# Mutating a nanobody against a Luteibacter antitoxin

The target was the antitoxin Xre/MbcA/ParS-like toxin-binding domain-containing protein of Luteibacter yeojuensis.

Target sequence: MDMLAVLDQASRIDPDRGRVYRWYADDPIAGLGDRTAADLVRAGETSRLLALLREIEAAERSARHVRGK

Starting nanobody, numbered sequentially along the chain: EVQLLESGGGLVQAGDSLRLSCAASGRSLINYHMGWFRQAPGKEREFVAAIKPAGGTTYYADSVKGRFTISRDNAKNTVYLQMNSLKPEDTAIYYCAALVILRSSGIRDPEGYKYWGQGTQVTVSS

The predicted pose of the binder on its target:
């Protein structure tokens, strides 16, 4: 299920289920034409969205110990 | 990895304006909410303003609303804070910070911001 795949991938970045769902429904994504995650899934662009989420996850993981230093 | 560098601080008189810049390197800001926070001596770091990467949505602390304007230029990987009608109470170190797009509900909360600049001093004399 495309929505479930997106929510699962996003949860790796933010484990709070409520925030992830609100982001999925409400937050425009600038790098993907100011559309929400829901809009992108509806438009058949789930692969692009998952690729972005994997990029963000990788960036967040690699920088975990530099904050505040 | 995102590295943030603030500039534009200084010593000014009450009523003056200043424009702070925050240049990012290492990674595009397009996937981050950007915020400005400030810390006066002896006080905790407080929220000033934030801007979402899309839709033009901005947020302001009540104490700066109407006087400060946050903006961003994603092509230049830069965020700005225009500070008008400055007051001595605005004296602080101003920090630029980045929050990943999935955490928009925490945009006012400094604990969610992962990347921080070193800060730029703003001093407003009466």
């Amino acid at each position: 299920m495309d929505m479930l795949a997106v929510l699962d991938q996003a949860s790796r970045i933010d484990p709070d289920r409520g925030r992830v769902y609100r982001w999925y429904a409400d937050d425009p994504i600038a790098g993907l034409g100011d559309r929400t995650a829901a809009d992108l899934v509806r438009a058949g662009e789930t692969s692009r969205l998952l690729a972005l989420l994997r990029e963000i996850e990788a960036a967040e993981r690699s920088a975990r110990h530099v904050r505040g230093k | 990895e995102v590295q943030l560098l603030e500039s534009g601080g200084g010593l000014v008189q009450a009523g003056d304006s200043l424009r702070l810049s925050c240049a990012a390197s290492g990674r595009s800001l397009i996937n981050y909410h950007m915020g400005w926070f400030r810390q006066a001596p002896g006080k905790e770091r407080e929220f000033v303003a934030a801007i979402k990467p899309a839709g033009g949505t901005t947020y302001y602390a009540d104490s700066v609303k109407g006087r400060f304007t946050i903006s961003r230029d994603n092509a230049k990987n830069t965020v700005y804070l225009q500070m008008n009608s400055l007051k001595p109470e605005d004296t602080a170190i101003y920090y630029c910070a980045a929050l990943v797009i999935l955490r928009s509900s925490g945009i006012r909360d400094p604990e969610g911001y992962k990347y921080w600049g070193q800060g730029t001093q703003v001093t407003v004399s009466s």

All structures, and the effect of every mutation, were inferred by computer prediction and were not measured.

1. The starting nanobody served as the first template and received I to R at position 30, N to F at position 31 and V to Y at position 100. I30 had rested on target A30 and G31, N31 on target I56, and V100 on target I13 and E60. The design ranked far lower, with no reliable binding pose. Three larger side chains may have crowded the interface.

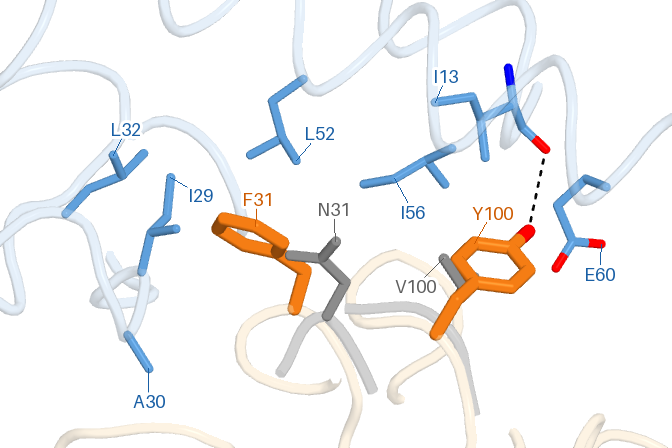
V to Y at position 100 and N to F at position 31 near target I13, I56 and E60, with old side chains gray, new ones orange and target residues blue. These views use one predicted model apiece and draw its polar contacts as dashes; the text follows the consensus of the predictions, so the two can differ.

2. The next design combined R to N at position 27 with Y to A at position 113. R27 had lain against target A59, while Y113 had no lasting contact. The result was a predicted loss, and the pose became uncertain. Shortening R27 may have removed useful packing, or Y113 may have supported the CDR3 loop.

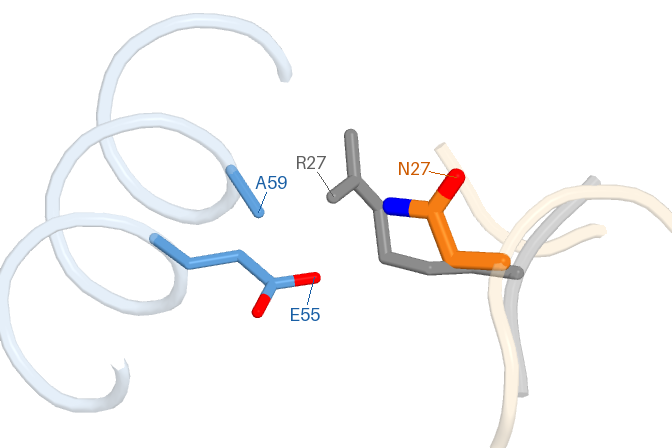
R to N at position 27, overlaid on the template's pose beside target E55 and A59.

3. I to Q at position 30 was paired with P to N at position 53. I30 had covered target A30 and G31, and P53 had grazed A30. The ranking was essentially unchanged. Both new residues only brushed this target loop, while binder Y115 gained packing on target E60. The template, which was kept, apparently depended little on either original side chain.

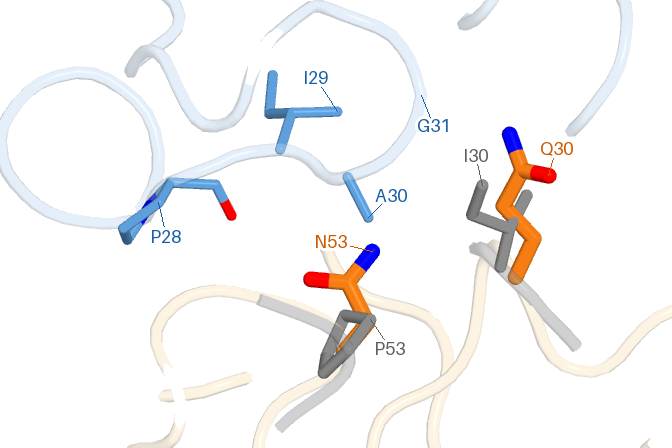
I to Q at position 30 and P to N at position 53 beside target P28, A30 and G31.

4. CDR3 received V to N at position 100, S to G at position 105 and K to A at position 114. V100 had touched target I13 and E60, and S105 target R19. K114 had bonded to target E60 through both a salt bridge and its backbone, and touched A63. This design was predicted to bind more weakly. N100 hydrogen-bonded to E60 and met target I56, but G105 and A114 contributed little. Binder Y32 also lost its bond to E60, and K52 its salt bridge to target D27, losses that may have outweighed new CDR1 contacts.

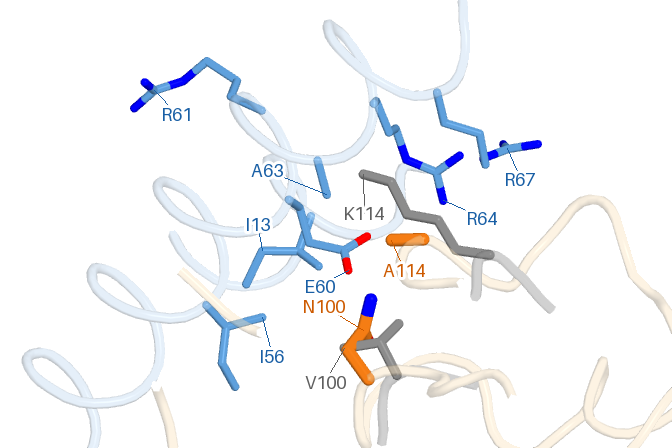
K to A at position 114 and V to N at position 100 around target I56, E60 and A63.

5. The mutations were A to G at position 54, G to L at position 55 and K to Y at position 114. A54 had sat on target P28 and A30, G55 had no steady partner, and K114 had paired with target E60. A large predicted loss followed, leaving no dependable pose. Giving up both the alanine's packing and the lysine's charge was a possible cause.

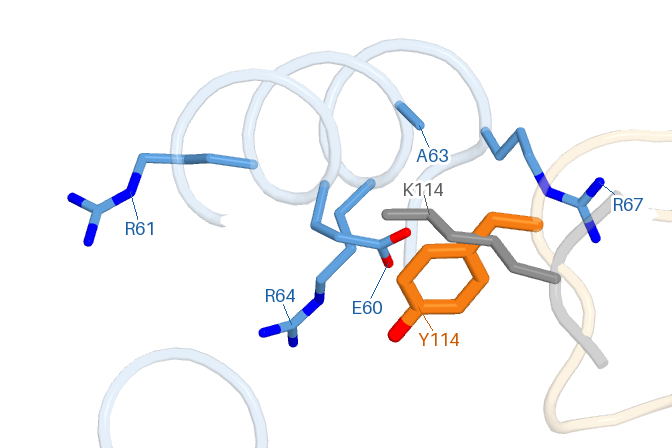
K to Y at position 114 near target E60, A63 and R64.

6. This design carried K to L at position 52, V to Y at position 100 and Y to F at position 115. K52 had formed a salt bridge with target D27, V100 had touched target I13 and E60, and Y115 target A63. It ranked far below the template and could not be placed with confidence. Leucine could not replace the salt bridge, and the recurrence of Y100 from design 1 suggested, without isolating it, that a ring fitted poorly there.

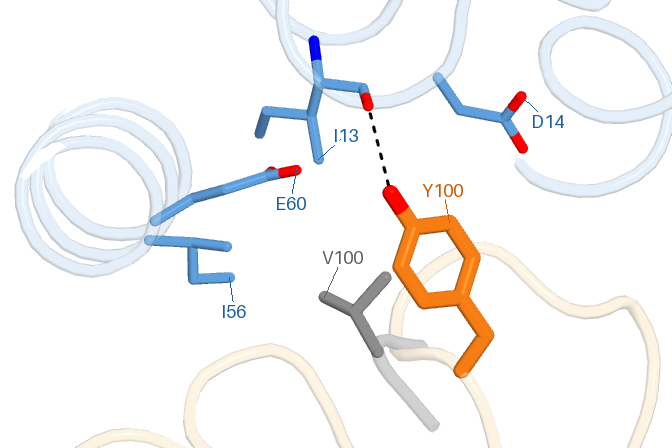
V to Y at position 100 among target I13, I56 and E60.

7. G to H at position 55 accompanied R to I at position 103. G55 had no regular contact, and R103 had lain on target D14, close to the like charge of R19. Predicted binding was much weaker, and no clear pose emerged. Arginine beside the acidic D14 may have been worth more than its repulsion cost, although H55 could also have been responsible.

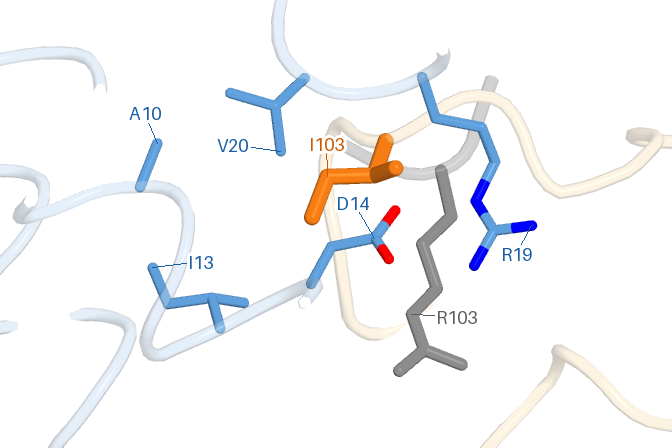
R to I at position 103, overlaid on the template's pose near target D14 and R19.

8. P to A at position 53, G to R at position 55 and G to E at position 112 came next. P53 had just reached target A30, and neither glycine had a steady contact. The design brought a large predicted gain and became the template. A53 still grazed A30, while R55 lay on target P28 and hydrogen-bonded to the backbone of D34, and E112 formed a salt bridge with target R19. Binder L102 added packing on target L53 and I56, though Y32 lost its bond to E60. Putting two idle positions to use probably helped, but their shares were not separated.

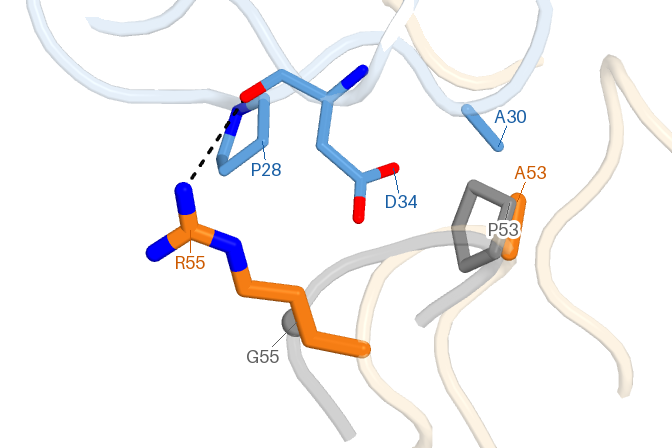
G to R at position 55 and P to A at position 53 beside target P28, A30 and D34.

9. The new template received K to R at position 52 and R to N at position 55. K52 had paired with target D27, and R55 had engaged target P28 and D34. The ranking fell sharply. R52 kept the salt bridge, but N55 made no lasting contact, and binder N31, I101 and L102 all lost their packing on target I56. Asparagine was probably too short to do the arginine's work.

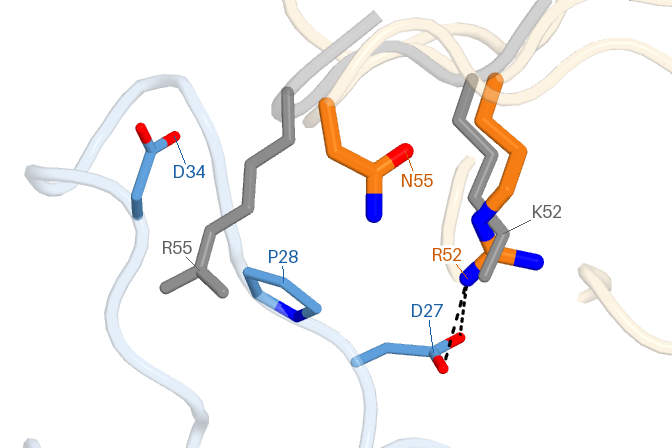
R to N at position 55 and K to R at position 52 near target D27, P28 and D34.

10. T to I at position 57 was combined with K to A at position 114. T57 had no stable contact, while K114 had paired with target E60 but lay near the positive R64. Predicted binding held about level, and the template stayed. I57 found no partner, A114 rested on R64, and binder R103 took up a salt bridge with E60. That substitute pairing and reduced repulsion may have offset the missing lysine.

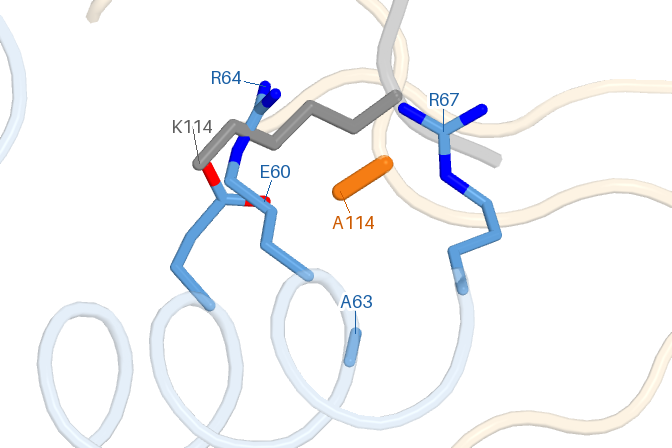
K to A at position 114 near target E60 and R64.

11. The design combined N to S at position 31, R to Y at position 55 and K to R at position 114. N31 had touched target I56, R55 target P28 and D34, and K114 target E60. It was predicted to bind far more weakly. Y55 and R114 preserved the main interactions of their predecessors, while S31 only skimmed target L52. Reduced packing at position 31 may have contributed, but the contacts did not explain so large a loss.

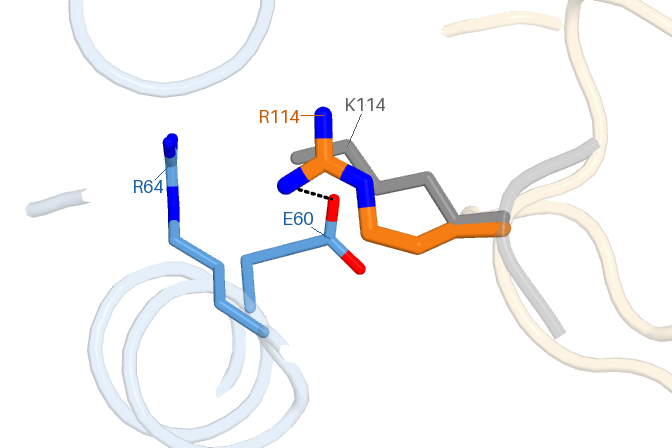
K to R at position 114 beside target E60 and R64.

12. The mutations were R to K at position 55, I to E at position 101 and L to Y at position 102. R55 had held target P28 and D34, I101 had lain on target I29 and I56, and L102 had nestled among target A10, I13, W23, L53 and I56. The predicted loss was large, with no trustworthy pose. A charge and a bulky polar ring probably suited this hydrophobic patch poorly.

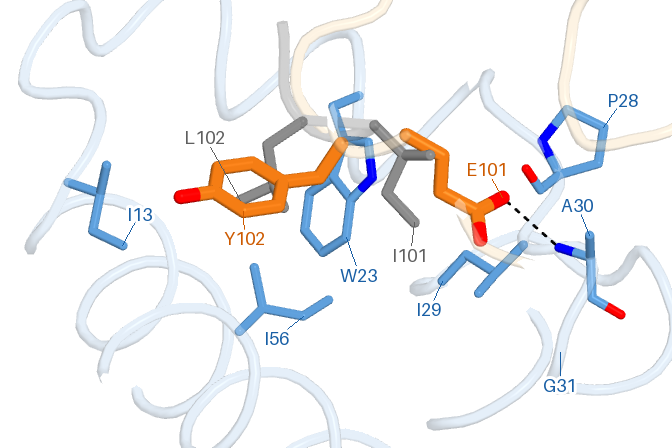
L to Y at position 102 and I to E at position 101 near target W23, I29 and I56.

13. N to L at position 31 was made alongside L to F at position 102. N31 had met target I56, and L102 had occupied the hydrophobic pocket around target I13 and W23. The design ranked much lower and gave no convincing pose. Both replacements were nonpolar, so hydrophobicity alone seemed insufficient: the ring may have been too large, or the amide at position 31 may have mattered.

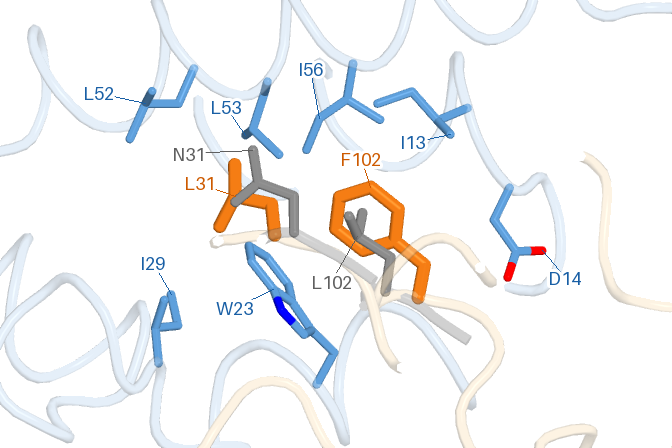
L to F at position 102 and N to L at position 31 near target I13, W23 and I56.

14. This design introduced K to Y at position 52, R to I at position 55 and L to Y at position 102. K52 had paired with target D27, R55 had reached target P28 and D34, and L102 had filled the pocket by target W23. Predicted binding was far weaker, and the pose was unresolved. Two positive side chains were gone from an acidic region, and an aromatic residue at position 102 again accompanied a steep drop, though it was never tested alone.

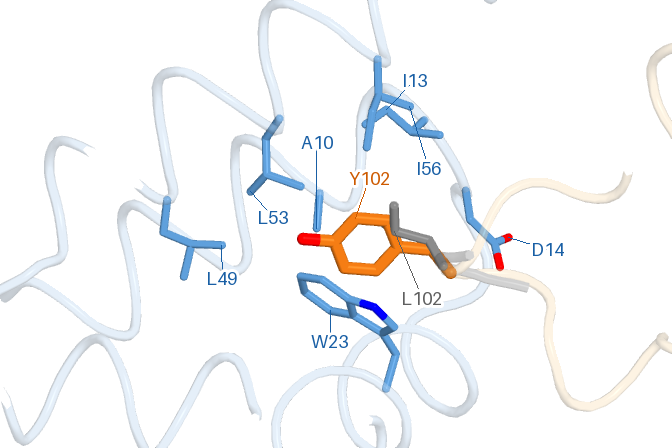
L to Y at position 102, overlaid on the template's pose among target I13, W23 and L53.

15. R to K at position 27, I to T at position 101 and Y to W at position 115 were made together. R27 had touched target A59, and I101 target I29 and I56. Y115 had hydrogen-bonded to target A59 and E60 and leaned on A63. A large predicted loss resulted. K27 gained a salt bridge with target E55, but W115 packed without hydrogen bonds, T101 made only glancing contacts, and binder L102 lost target L53 and I56. The new charge pair apparently could not offset these losses.

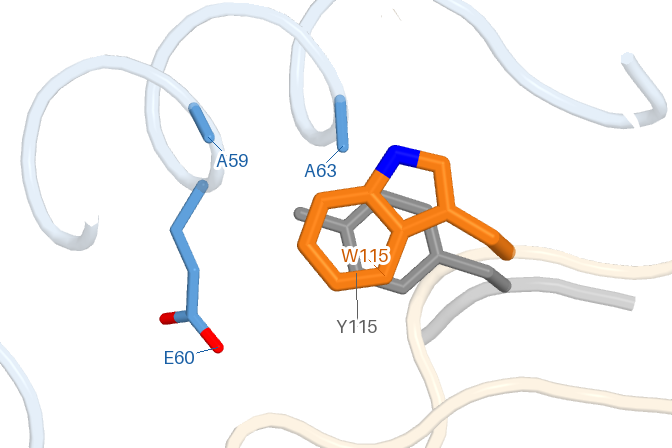
Y to W at position 115 against target A59, E60 and A63.

16. CDR3 received V to N at position 100, G to L at position 106 and K to A at position 114. V100 had rested on target E60, G106 had no persistent contact, and K114 had paired with E60 near target R64. The design ranked higher and became the template. N100 hydrogen-bonded to E60 and touched target I56, L106 lay against target R19, and A114 made little contact. Binder N31 shifted to target G31 and L52, and K52 lost its salt bridge. N100 and A114 had also appeared in the lower-ranking design 4, so their value probably depended on context, such as the added packing of L106 or the mutations from design 8.

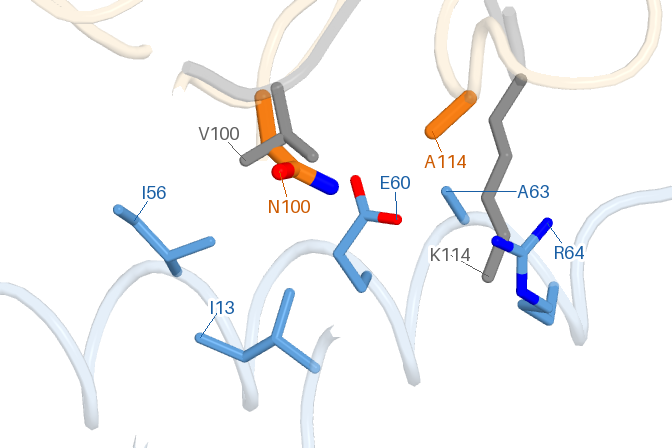
V to N at position 100 and K to A at position 114 around target I56, E60 and A63.

17. N to Q at position 31 was paired with A to W at position 54. N31 had bonded to the backbone of target G31 and touched L52, while A54 had sat on target P28 and A30. There was no clear predicted change, so the template was retained. Q31 bonded to the backbone of A30 and kept L52, and W54 lay on target D27 and P28. Binder I30, R55 and I101 each lost a packing contact, suggesting an even exchange.

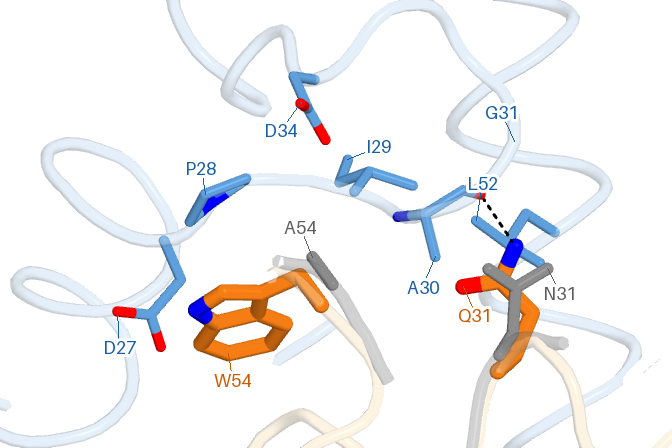
N to Q at position 31 and A to W at position 54 near target D27, P28, A30 and L52.

18. S to G at position 104 accompanied S to D at position 105. S104 had hydrogen-bonded to target D27, and S105 had only brushed target R19. This design was predicted to bind more tightly and became the template. G104 made no steady contact, but D105 lay against R19 and formed a salt bridge with target R22. An acid beside two arginines was the likely benefit, although glycine may also have helped the loop turn.

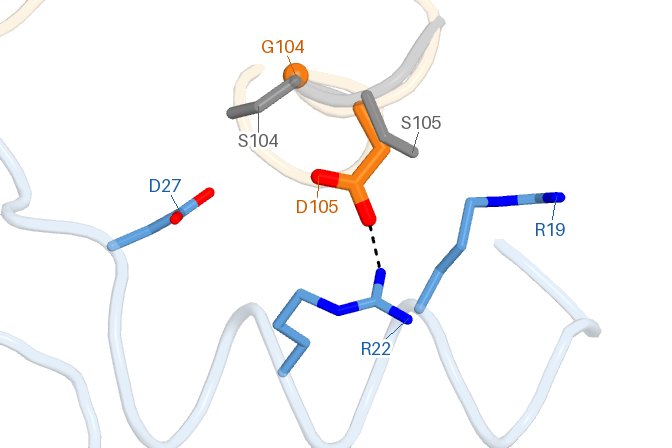
S to D at position 105 and S to G at position 104 near target R19, R22 and D27.

19. The mutations were A to P at position 53, A to S at position 54 and D to S at position 105. A53 had grazed target A30, A54 had covered target P28 and A30, and D105 had engaged target R19 and R22. The design ranked far lower. S54 added hydrogen bonds to target P28, A30 and D34, but binder R55 lost its hold on P28 and D34, P53 only skimmed A30, and S105 lacked the salt bridge. The new bonds apparently could not replace the contacts of R55 and D105.

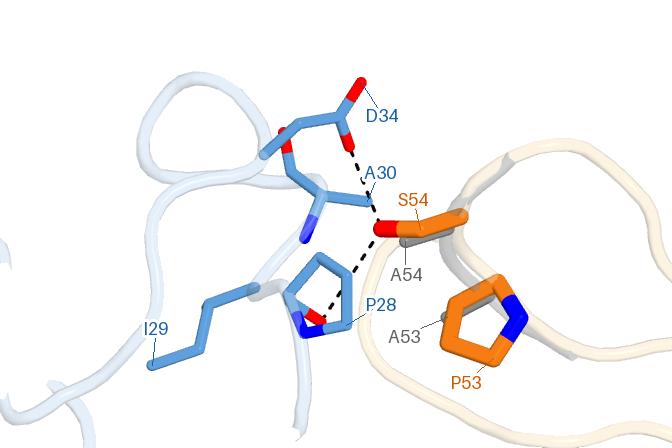
A to S at position 54 and A to P at position 53 beside target P28, A30 and D34.

Design 18 was the best overall, ranking far above the starting nanobody with a confidently predicted interface. It carried A53, R55 and E112 from design 8, N100, L106 and A114 from design 16, and its own G104 and D105.

Final sequence: EVQLLESGGGLVQAGDSLRLSCAASGRSLINYHMGWFRQAPGKEREFVAAIKAARGTTYYADSVKGRFTISRDNAKNTVYLQMNSLKPEDTAIYYCAALNILRGDLIRDPEEYAYWGQGTQVTVSS

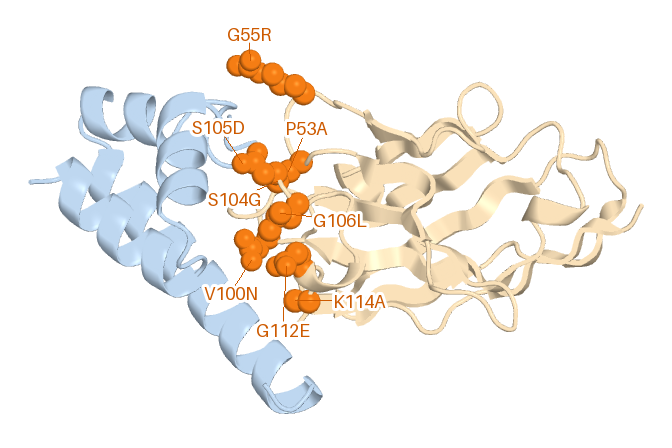
The final complex, with the target pale blue, the binder pale orange and side chains that differ from the start as orange spheres.

Against this target, the predictions favored a hydrophobic, aliphatic center: binder I101 on target I29 and I56, and L102 among target A10, I13 and W23. Around it, they favored a long, positive R55 reaching target P28 and D34, an acidic D105 facing target R19 and R22, and a nonpolar L106 along R19. Small amides served at binder position 31, by target G31 and L52, and at position 100, by target E60. R103 beside target D14 and the hydrogen-bonding Y115 beside target A59 and A63 were also retained. The salt bridges of binder K52, E112 and K114 were absent from the final model and appeared dispensable there.

The predictions disfavored designs with aromatic rings at binder positions 100 or 102, polar or charged residues at 101, or replacements for R55 or D105. Because mutations always came in groups, these preferences remained inferences. Overall, the predictions favored preserving the hydrophobic center while giving idle loop positions side chains that complemented the nearby target surface.